Designing a minibinder against ribosomal protein bS6

The target is the small ribosomal subunit protein bS6 from Desulfuromonas.

Target sequence: MRTYETIYIVHPEIVGDGYQAIVEKFKGILEGLKANVLKVDEWGTRKLAYPVKKQGRGTYVLMAYEAAADVIAELERRMRINENVIKFQTVLLENGYQETVPAAGETEGAEDVEEEVEDNE

Starting binder sequence: GLEERVARIVKKYLPDVQIVPVFVDYDEDEDVWYGDVIYRRGGVSRELAVFIEKGRLSHVKVDGEVYYDLNEVEEDLRNIAYDIDEEIKASR

Backbone model:
């Protein structure tokens, strides 16, 4: 079990109950895959730094969770096929969520797993 | 890949920030690389976006505000932008 963060961007036209259903859907997918959801941080609709799927705005949702590594692949597969999710990215949190500066001196944890991230198209 | 390498560049200059997952994208039609870094210090979210157009670092956005003259950008963010440019050039 490791700690991960996934950020995803919902199409800006998806609002209200439709937006909430998407947030609950992905939280529920994590829970169904036996991940421990630590936080769902809704950043709201923001201007995008560059266009994504022809949108200049998007609604950002950040999830922090503990999961086995294979959960990430399934979560991202579900996001990739959802037409209301215009972009997503997951990272491993080597020091857990919201922890203070980690103590150096262990030999573990410096190597990143480099995975190619497919576009949301 | 590049997203993790960009996050390390940010931590080199801003070791005390929390970084959300970094986006790195390429628009083949316009020949533009985008690096979008959102980070947090003390609960305040900040954003640095870097634009490499036609192989050149053309401008950045700092919290949505556009800067074509990087000398107007805070030094750590300017250094981050230069290092991202070098990292993307090295990855080609």
């Amino acid at each position: 079990m490791r700690t991960y963060e996934t950020i995803y961007i919902v199409h800006p036209e998806i609002v209200g109950d439709g937006y909430q259903a998407i947030v609950e859907k992905f939280k529920g997918i994590l829970e169904g895959l036996k991940a421990n959801v630590l936080k769902v941080d809704e950043w709201g609709t923001r201007k995008l730094a560059y266009p994504v799927k022809k949108q200049g705005r998007g609604t950002y949702v950040l999830m922090a969770y503990e999961a086995a590594a294979d959960v990430i692949a399934e979560l991202e597969r579900r996001m990739r096929i959802n037409e209301n999710v215009i972009k997503f990215q997951t990272v491993l949190l080597e020091n857990g969520y919201q922890e203070t500066v980690p103590a150096a001196g262990e030999t573990e944890g410096a190597e990143d797993v480099e995975e190619e991230v497919e576009d949301n198209e | 890949g590049l997203e993790e390498r960009v996050a390390r560049i940010v931590k080199k200059y801003l070791p005390d920030v929390q970084i959300v997952p970094v986006f790195v994208d390429y628009d083949e039609d316009e020949d533009v690389w985008y690096g979008d870094v959102i980070y947090r210090r003390g609960g305040v979210s900040r954003e640095l976006a870097v634009f490499i157009e036609k192989g050149r670092l053309s401008h950045v956005k700092v919290d949505g505000e556009v800067y074509y003259d990087l000398n107007e950008v805070e030094e750590d963010l300017r250094n981050i932008a230069y290092d991202i440019d070098e990292e993307i050039k090295a990855s080609r």

All structures and outcomes here are computed predictions about the interface, and none has been checked by experiment.

The first variant, R8E/P21A, ranks better than the starting design. Binder position 8, in helix 1, makes no lasting target contact with either residue. On strand 1, P21 lies against target E5, I7, Q89 and V91, whereas alanine only grazes I7, Q89 and V91. The binder shifts: its V22 backbone hydrogen bonds to target Q89, Q18 meets target L93, and R40 forms a salt bridge with target E5. Meanwhile, V20 leaves target W43, and F23 leaves target I7 and I9. Removing the rigid proline may let the strand settle more favorably, though neither edit is tested alone. This variant becomes the parent, the design on which further edits are made.

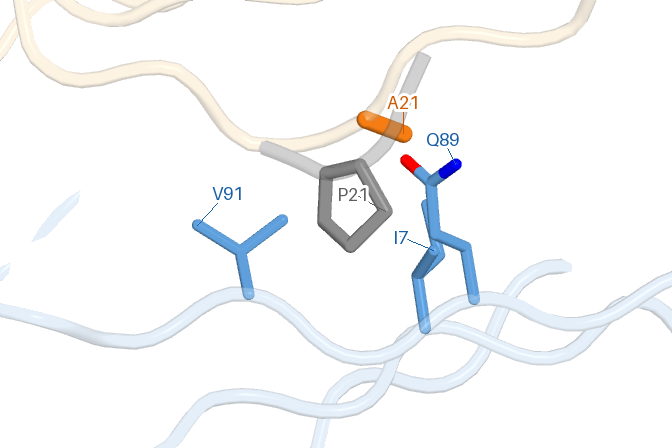
P21A near target I7, Q89 and V91, with the old binder overlaid on the new pose, the old side chain gray, the new one orange and target residues blue. In every panel, a dashed line is a polar contact in that particular model; the text goes by what most predictions agree on, which may be fewer bonds.

Q18I/A21E ranks far worse than the parent and is dropped. Both edits lie on strand 1, where Q18 rests on target L93 and A21 grazes target I7, Q89 and V91. The variant cannot be placed reliably on the target. One possible cause is the cost of putting a charged glutamate beside nonpolar side chains.

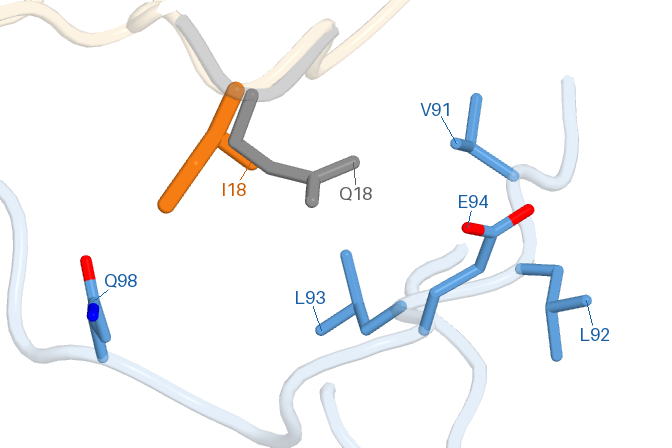
Q18I overlaid on the parent's pose, near target V91, L92, L93 and E94.

With R40N/D63Y, computed binding goes down sharply, so the parent stays. Neutral asparagine on strand 2 cannot reproduce the salt bridge from R40 to target E5, while binder D63, in a loop, has no persistent contact to lose. The missing charge pair is the likelier cause, but no dependable arrangement emerges to check this.

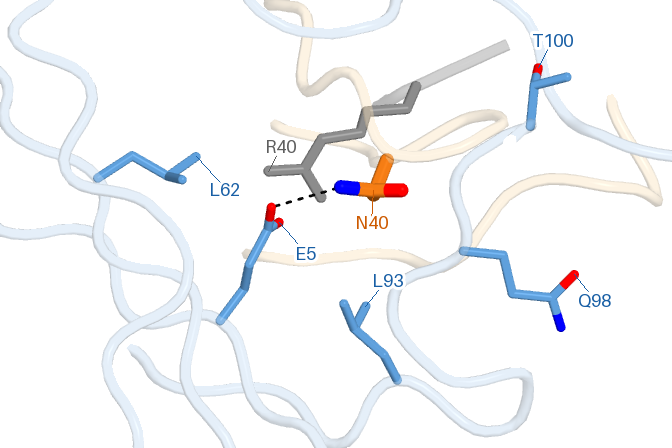
R40N with target E5, L62 and L93.

V22Y/F23M is predicted to destabilize the complex greatly and is set aside. On strand 1, tyrosine leans on target Q89 and V91 in place of the V22 backbone hydrogen bond to Q89. Methionine touches target K87 and Q89 as phenylalanine does, and a shift brings binder V20 against target L62. Losing the hydrogen bond, the ring at 23, or both may outweigh the new packing.

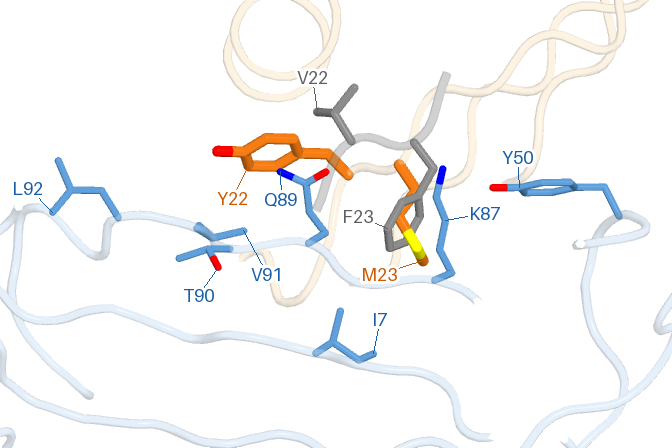
V22Y and F23M with target K87, Q89 and V91.

Predicted binding is improved by V24I/S45V. Binder position 24, on strand 1, has no regular target partner before or after. On strand 3, valine replaces serine against target W43, and the binder moves so that V20 meets target I7. A nonpolar side chain plausibly suits the tryptophan ring better than a hydroxyl does, although I24 could contribute indirectly. Both edits carry forward.

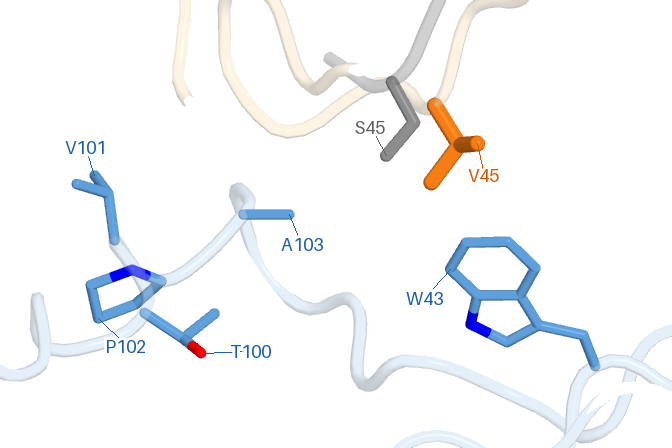
S45V with target W43 and the stretch from T100 to A103.

F23L/I38M ranks worse and is not kept. Leucine retains target K87 but trades Q89 for Y50. On strand 2, methionine extends the reach of position 38 from target W43 to I7 and Y60. The binder's I24 backbone hydrogen bonds to target K87, and its Y34 and F51 settle on target P51 and Y50, respectively, while V20 loses target I7. The added contacts apparently do not make up for what is displaced.

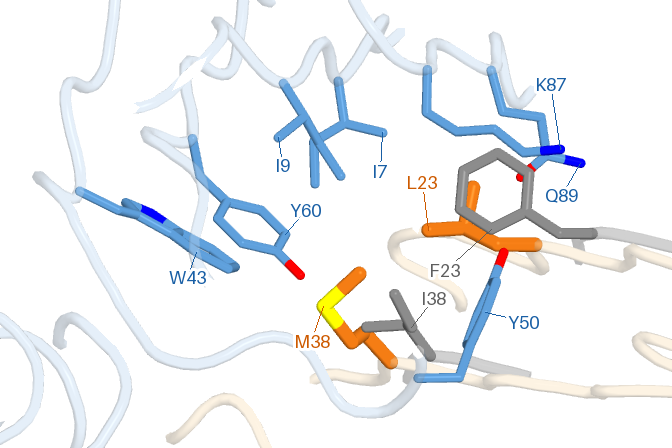
F23L and I38M with target I7, W43, Y50, Y60, K87 and Q89.

A21P/V45S restores two starting residues, and predicted binding is greatly reduced. Serine still touches target W43, and proline spreads over target E5, I7, Q89, T90 and V91. The binder shifts, bringing F23 onto target I7 and F88 but breaking the Q18 contact with target L93, the V22 hydrogen bond and the R40 salt bridge. This mirrors the first variant and suggests that proline favors a poorer placement despite its own close packing. The parent keeps A21 and V45.

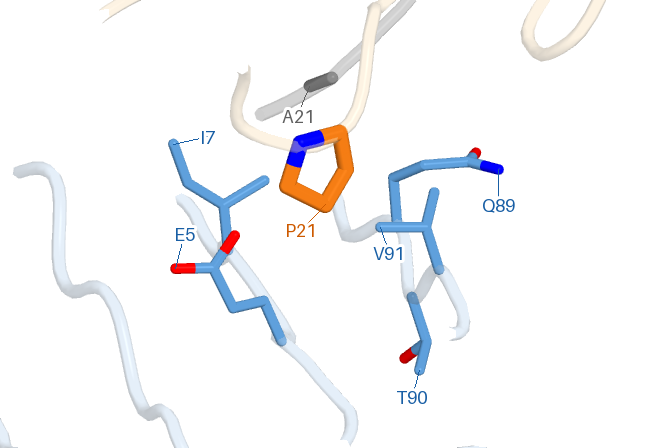
A21P with target E5, I7, Q89, T90 and V91.

Y34R/F51Y ranks far worse and is discarded. In the parent, Y34 on strand 2 lies against target Y50, and F51 on strand 3 brushes target A49 and Y50. The variant has no trustworthy placement. Exchanging an aromatic ring for flexible, charged arginine may spoil the seat for this target loop, though the added hydroxyl at 51 could also matter.

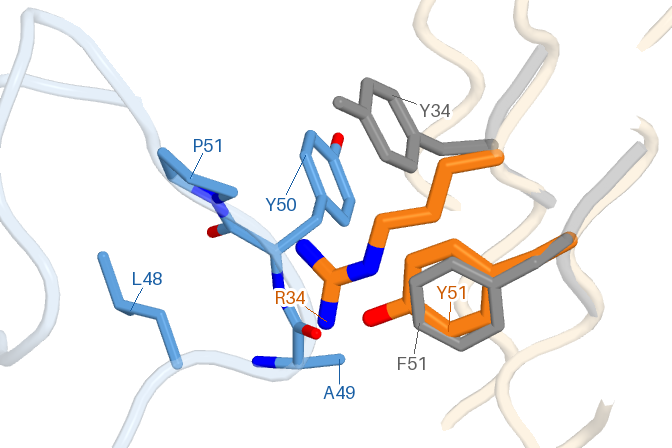
Y34R and F51Y overlaid on the parent's pose, beside target L48, A49, Y50 and P51.

Computed binding goes down steeply for F23L/E47K, leaving the parent in place. Binder F23 contacts target K87 and Q89, while E47 on strand 3 only skims target A49. The new complex is too uncertain to interpret. Leucine at 23 is shared with an earlier losing variant, which casts suspicion on it without clearing the charge reversal.

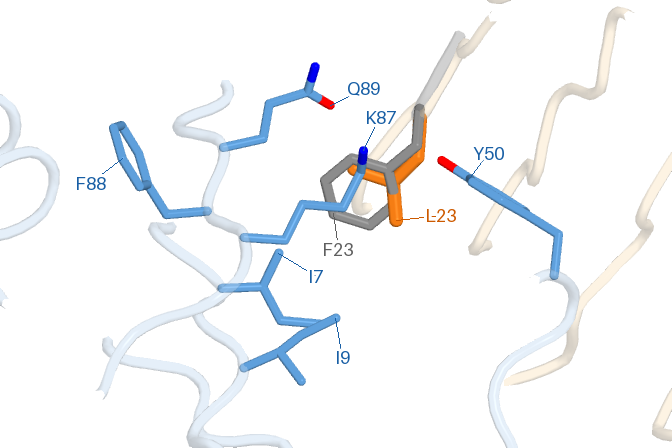
F23L overlaid on the parent's pose, near target I7, I9, K87, F88 and Q89.

V20N/V45M reduces predicted binding and is not carried forward. Asparagine gives up the valine's contact with target I7, instead hydrogen bonding to target E5 and touching L62. Methionine keeps target W43 and also reaches R46. Binder F23 gains target F88, and I38 gains target I7. Perhaps the new hydrogen bond does not repay the cost of stripping water from an amide.

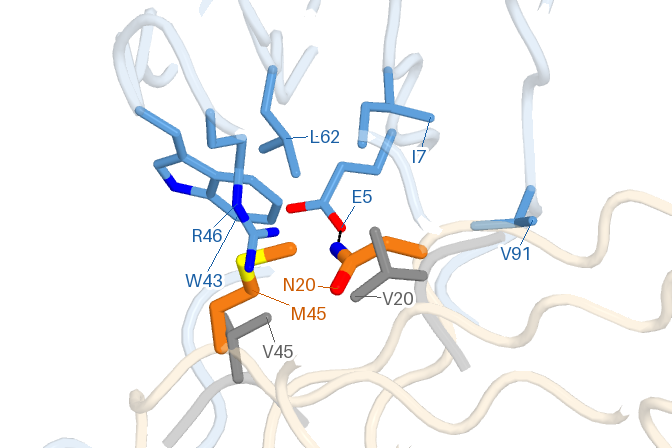
V20N and V45M with target E5, I7, W43, R46 and L62.

V22T/D36I ranks far worse, and the parent stands. Threonine preserves the backbone hydrogen bond to target Q89, and isoleucine on strand 2 rests against target Y50 just as aspartate does. The contacts do not explain this large drop.

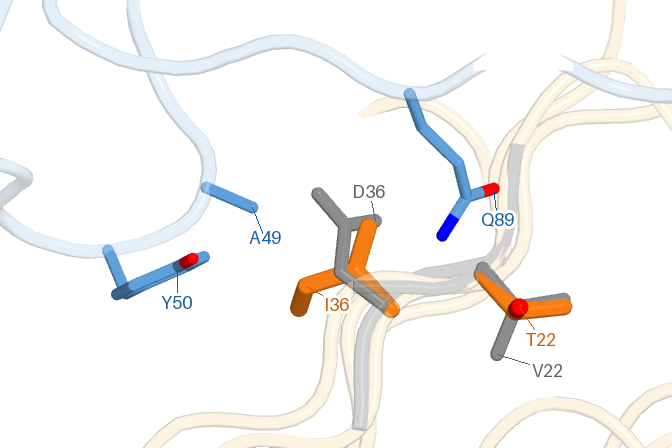
V22T and D36I with target A49, Y50 and Q89.

The single edit F23I is predicted to destabilize the complex severely and is rejected. The parent's ring lies against target K87 and Q89, whereas the isoleucine variant finds no convincing position. Hydrophobicity alone therefore seems insufficient here: a short, branched side chain probably cannot stand in for a flat ring.

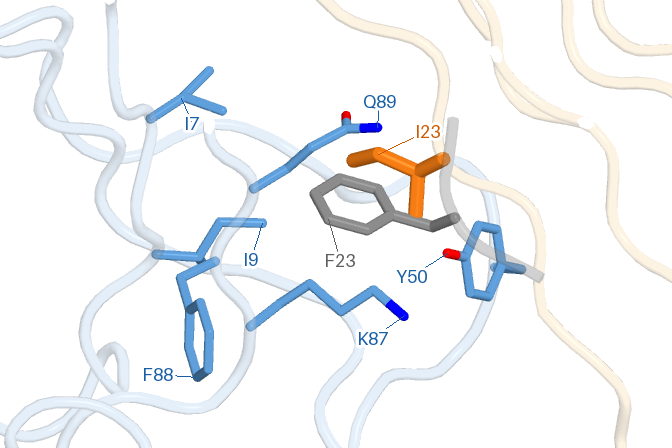
F23I with target I7, I9, K87, F88 and Q89.

With R56E/A90L, predicted binding is essentially unchanged. Binder positions 56, on strand 4, and 90, in helix 2, make no sustained target contact in either design, which fits the neutral result. Neither edit is kept.

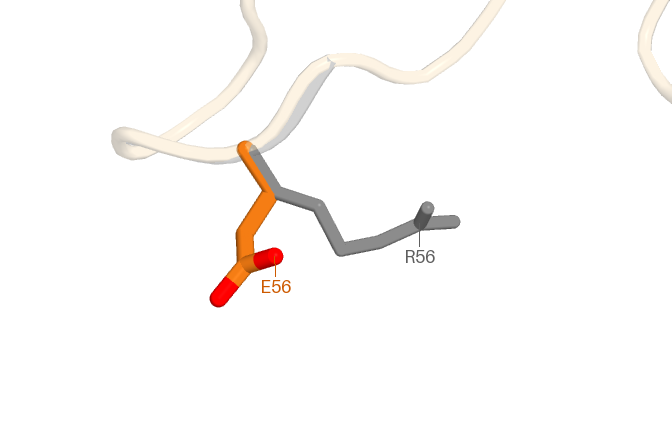
R56E with the old binder overlaid on the new pose and no target residue near enough to draw.

Computed binding goes up with F23W, which becomes the new parent. Tryptophan keeps the contacts with target K87 and Q89, adds I7, I9 and F88, and hydrogen bonds to the F88 backbone. As the only edit, it earns the credit. Its larger ring system probably spans these target strands more fully, and its ring NH offers a hydrogen bond donor that phenylalanine's side chain lacks.

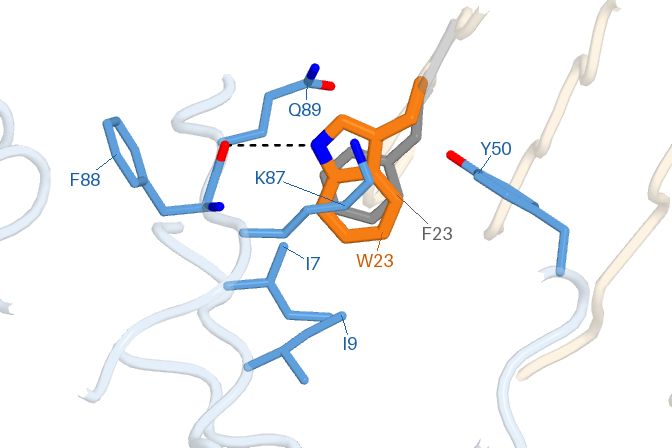
F23W with target I7, I9, K87, F88 and Q89.

D25I/E47I ranks far worse than this parent and is dropped. Binder D25, on strand 1, sits against target Y50, hydrogen bonds to it and forms a salt bridge with target K87, while E47 hardly reaches target A49. The variant's placement is unresolved, but isoleucine can supply neither of the aspartate's polar interactions, making position 25 the stronger suspect.

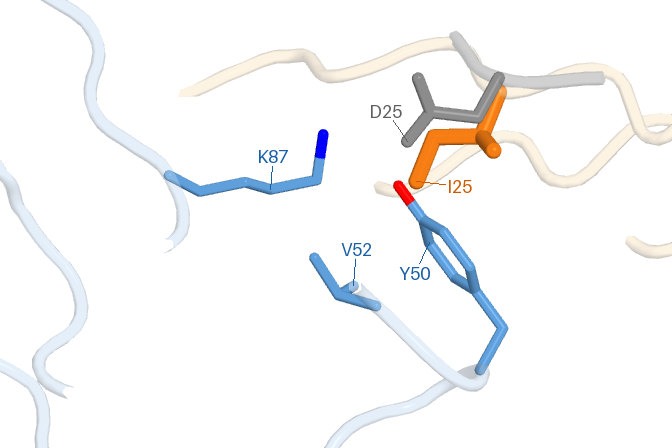
D25I overlaid on the parent's pose, near target Y50, V52 and K87.

For D25G/D36I, predicted binding is much reduced, so the parent remains. Glycine loses the hold on target Y50 and K87, and position 36 moves from target Y50 to A49. Binder D27 takes over hydrogen bonding and packing with Y50, and F51 meets A49, but nothing replaces the salt bridge. Binder W23 also loses both its packing and its hydrogen bond with target F88, and A21 leaves target Q89. The disturbance seems to spread along strand 1.

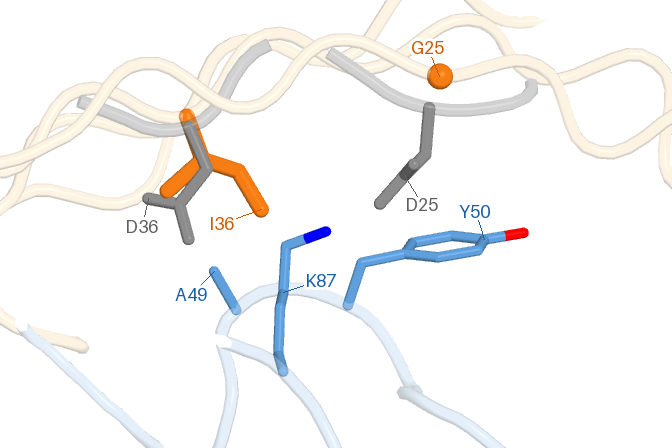
D25G and D36I with target A49, Y50 and K87.

V20D sends computed binding far down and is discarded. Valine's nonpolar contact with target I7 disappears, and aspartate lies against target W43, close to the negatively charged target E5. Repulsion on top of lost packing is the likely explanation, consistent with the milder drop for the variant carrying neutral asparagine here.

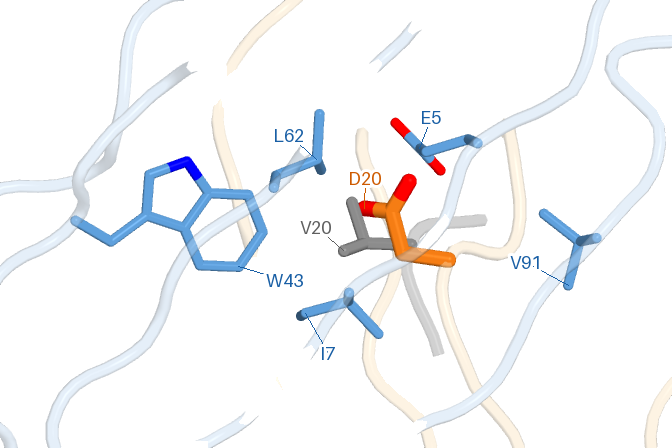
V20D with target E5, I7, W43 and L62.

W23F/D36E ranks far worse and is not adopted. Phenylalanine touches target K87, F88 and Q89 but lacks tryptophan's reach to I7 and I9 and its hydrogen bond. The longer glutamate keeps target Y50 and adds A49, while binder V20 and A21 lose target I7 and Q89, respectively. Undoing F23W probably explains part of the loss, and D36E may add to it.

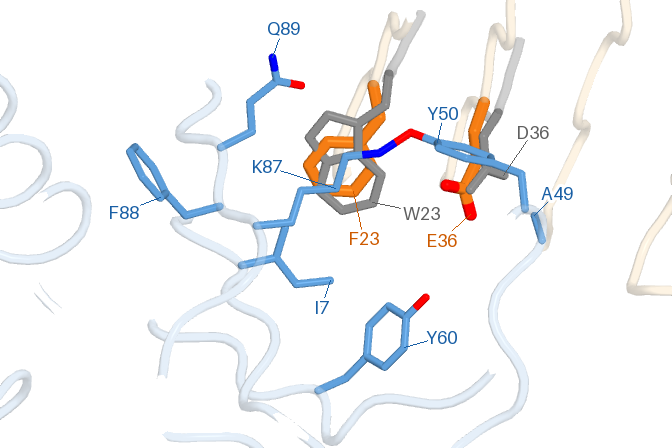
W23F and D36E with target I7, A49, Y50, K87, F88 and Q89.

The best design overall carries R8E/P21A/F23W/V24I/S45V. It ranks far better than the start, and its interface is predicted with confidence.

Final binder sequence: GLEERVAEIVKKYLPDVQIVAVWIDYDEDEDVWYGDVIYRRGGVVRELAVFIEKGRLSHVKVDGEVYYDLNEVEEDLRNIAYDIDEEIKASR

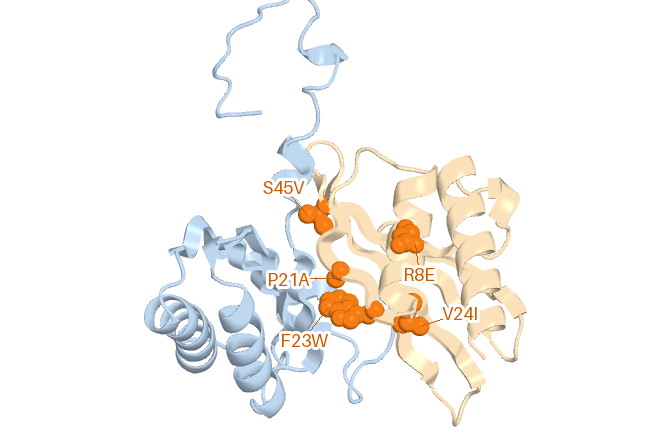
The whole final complex, with the target pale blue, the binder pale orange and side chains that differ from the start as orange spheres.

The predictions favor a binder whose strand 1 carries the center of the interface. Position 23 does best with tryptophan, spanning target I7, I9 and K87 to Q89 and hydrogen bonding to the F88 backbone. Beside it, they favor nonpolar valine at 20 against target I7, small alanine at 21, and a backbone at 22 placed to hydrogen bond with target Q89.

Around that center, the favored design pairs binder D25 with target K87 and Y50, and binder R40 with target E5. Nonpolar I38 and V45 cover target W43, while Y34, D36 and F51 surround target Y50. Binder Q18 rests on target L93, and K61 hydrogen bonds to the target A49 backbone.

The clearest things to avoid are isoleucine at 23 and a negative charge at 20. Paired edits argue, less directly, against other nonaromatic residues at 23, proline or glutamate at 21, removing the charge at 25 or 40, and replacing Y34 or D36. Throughout, the predictions favor keeping these matched interactions together over simply adding contacts.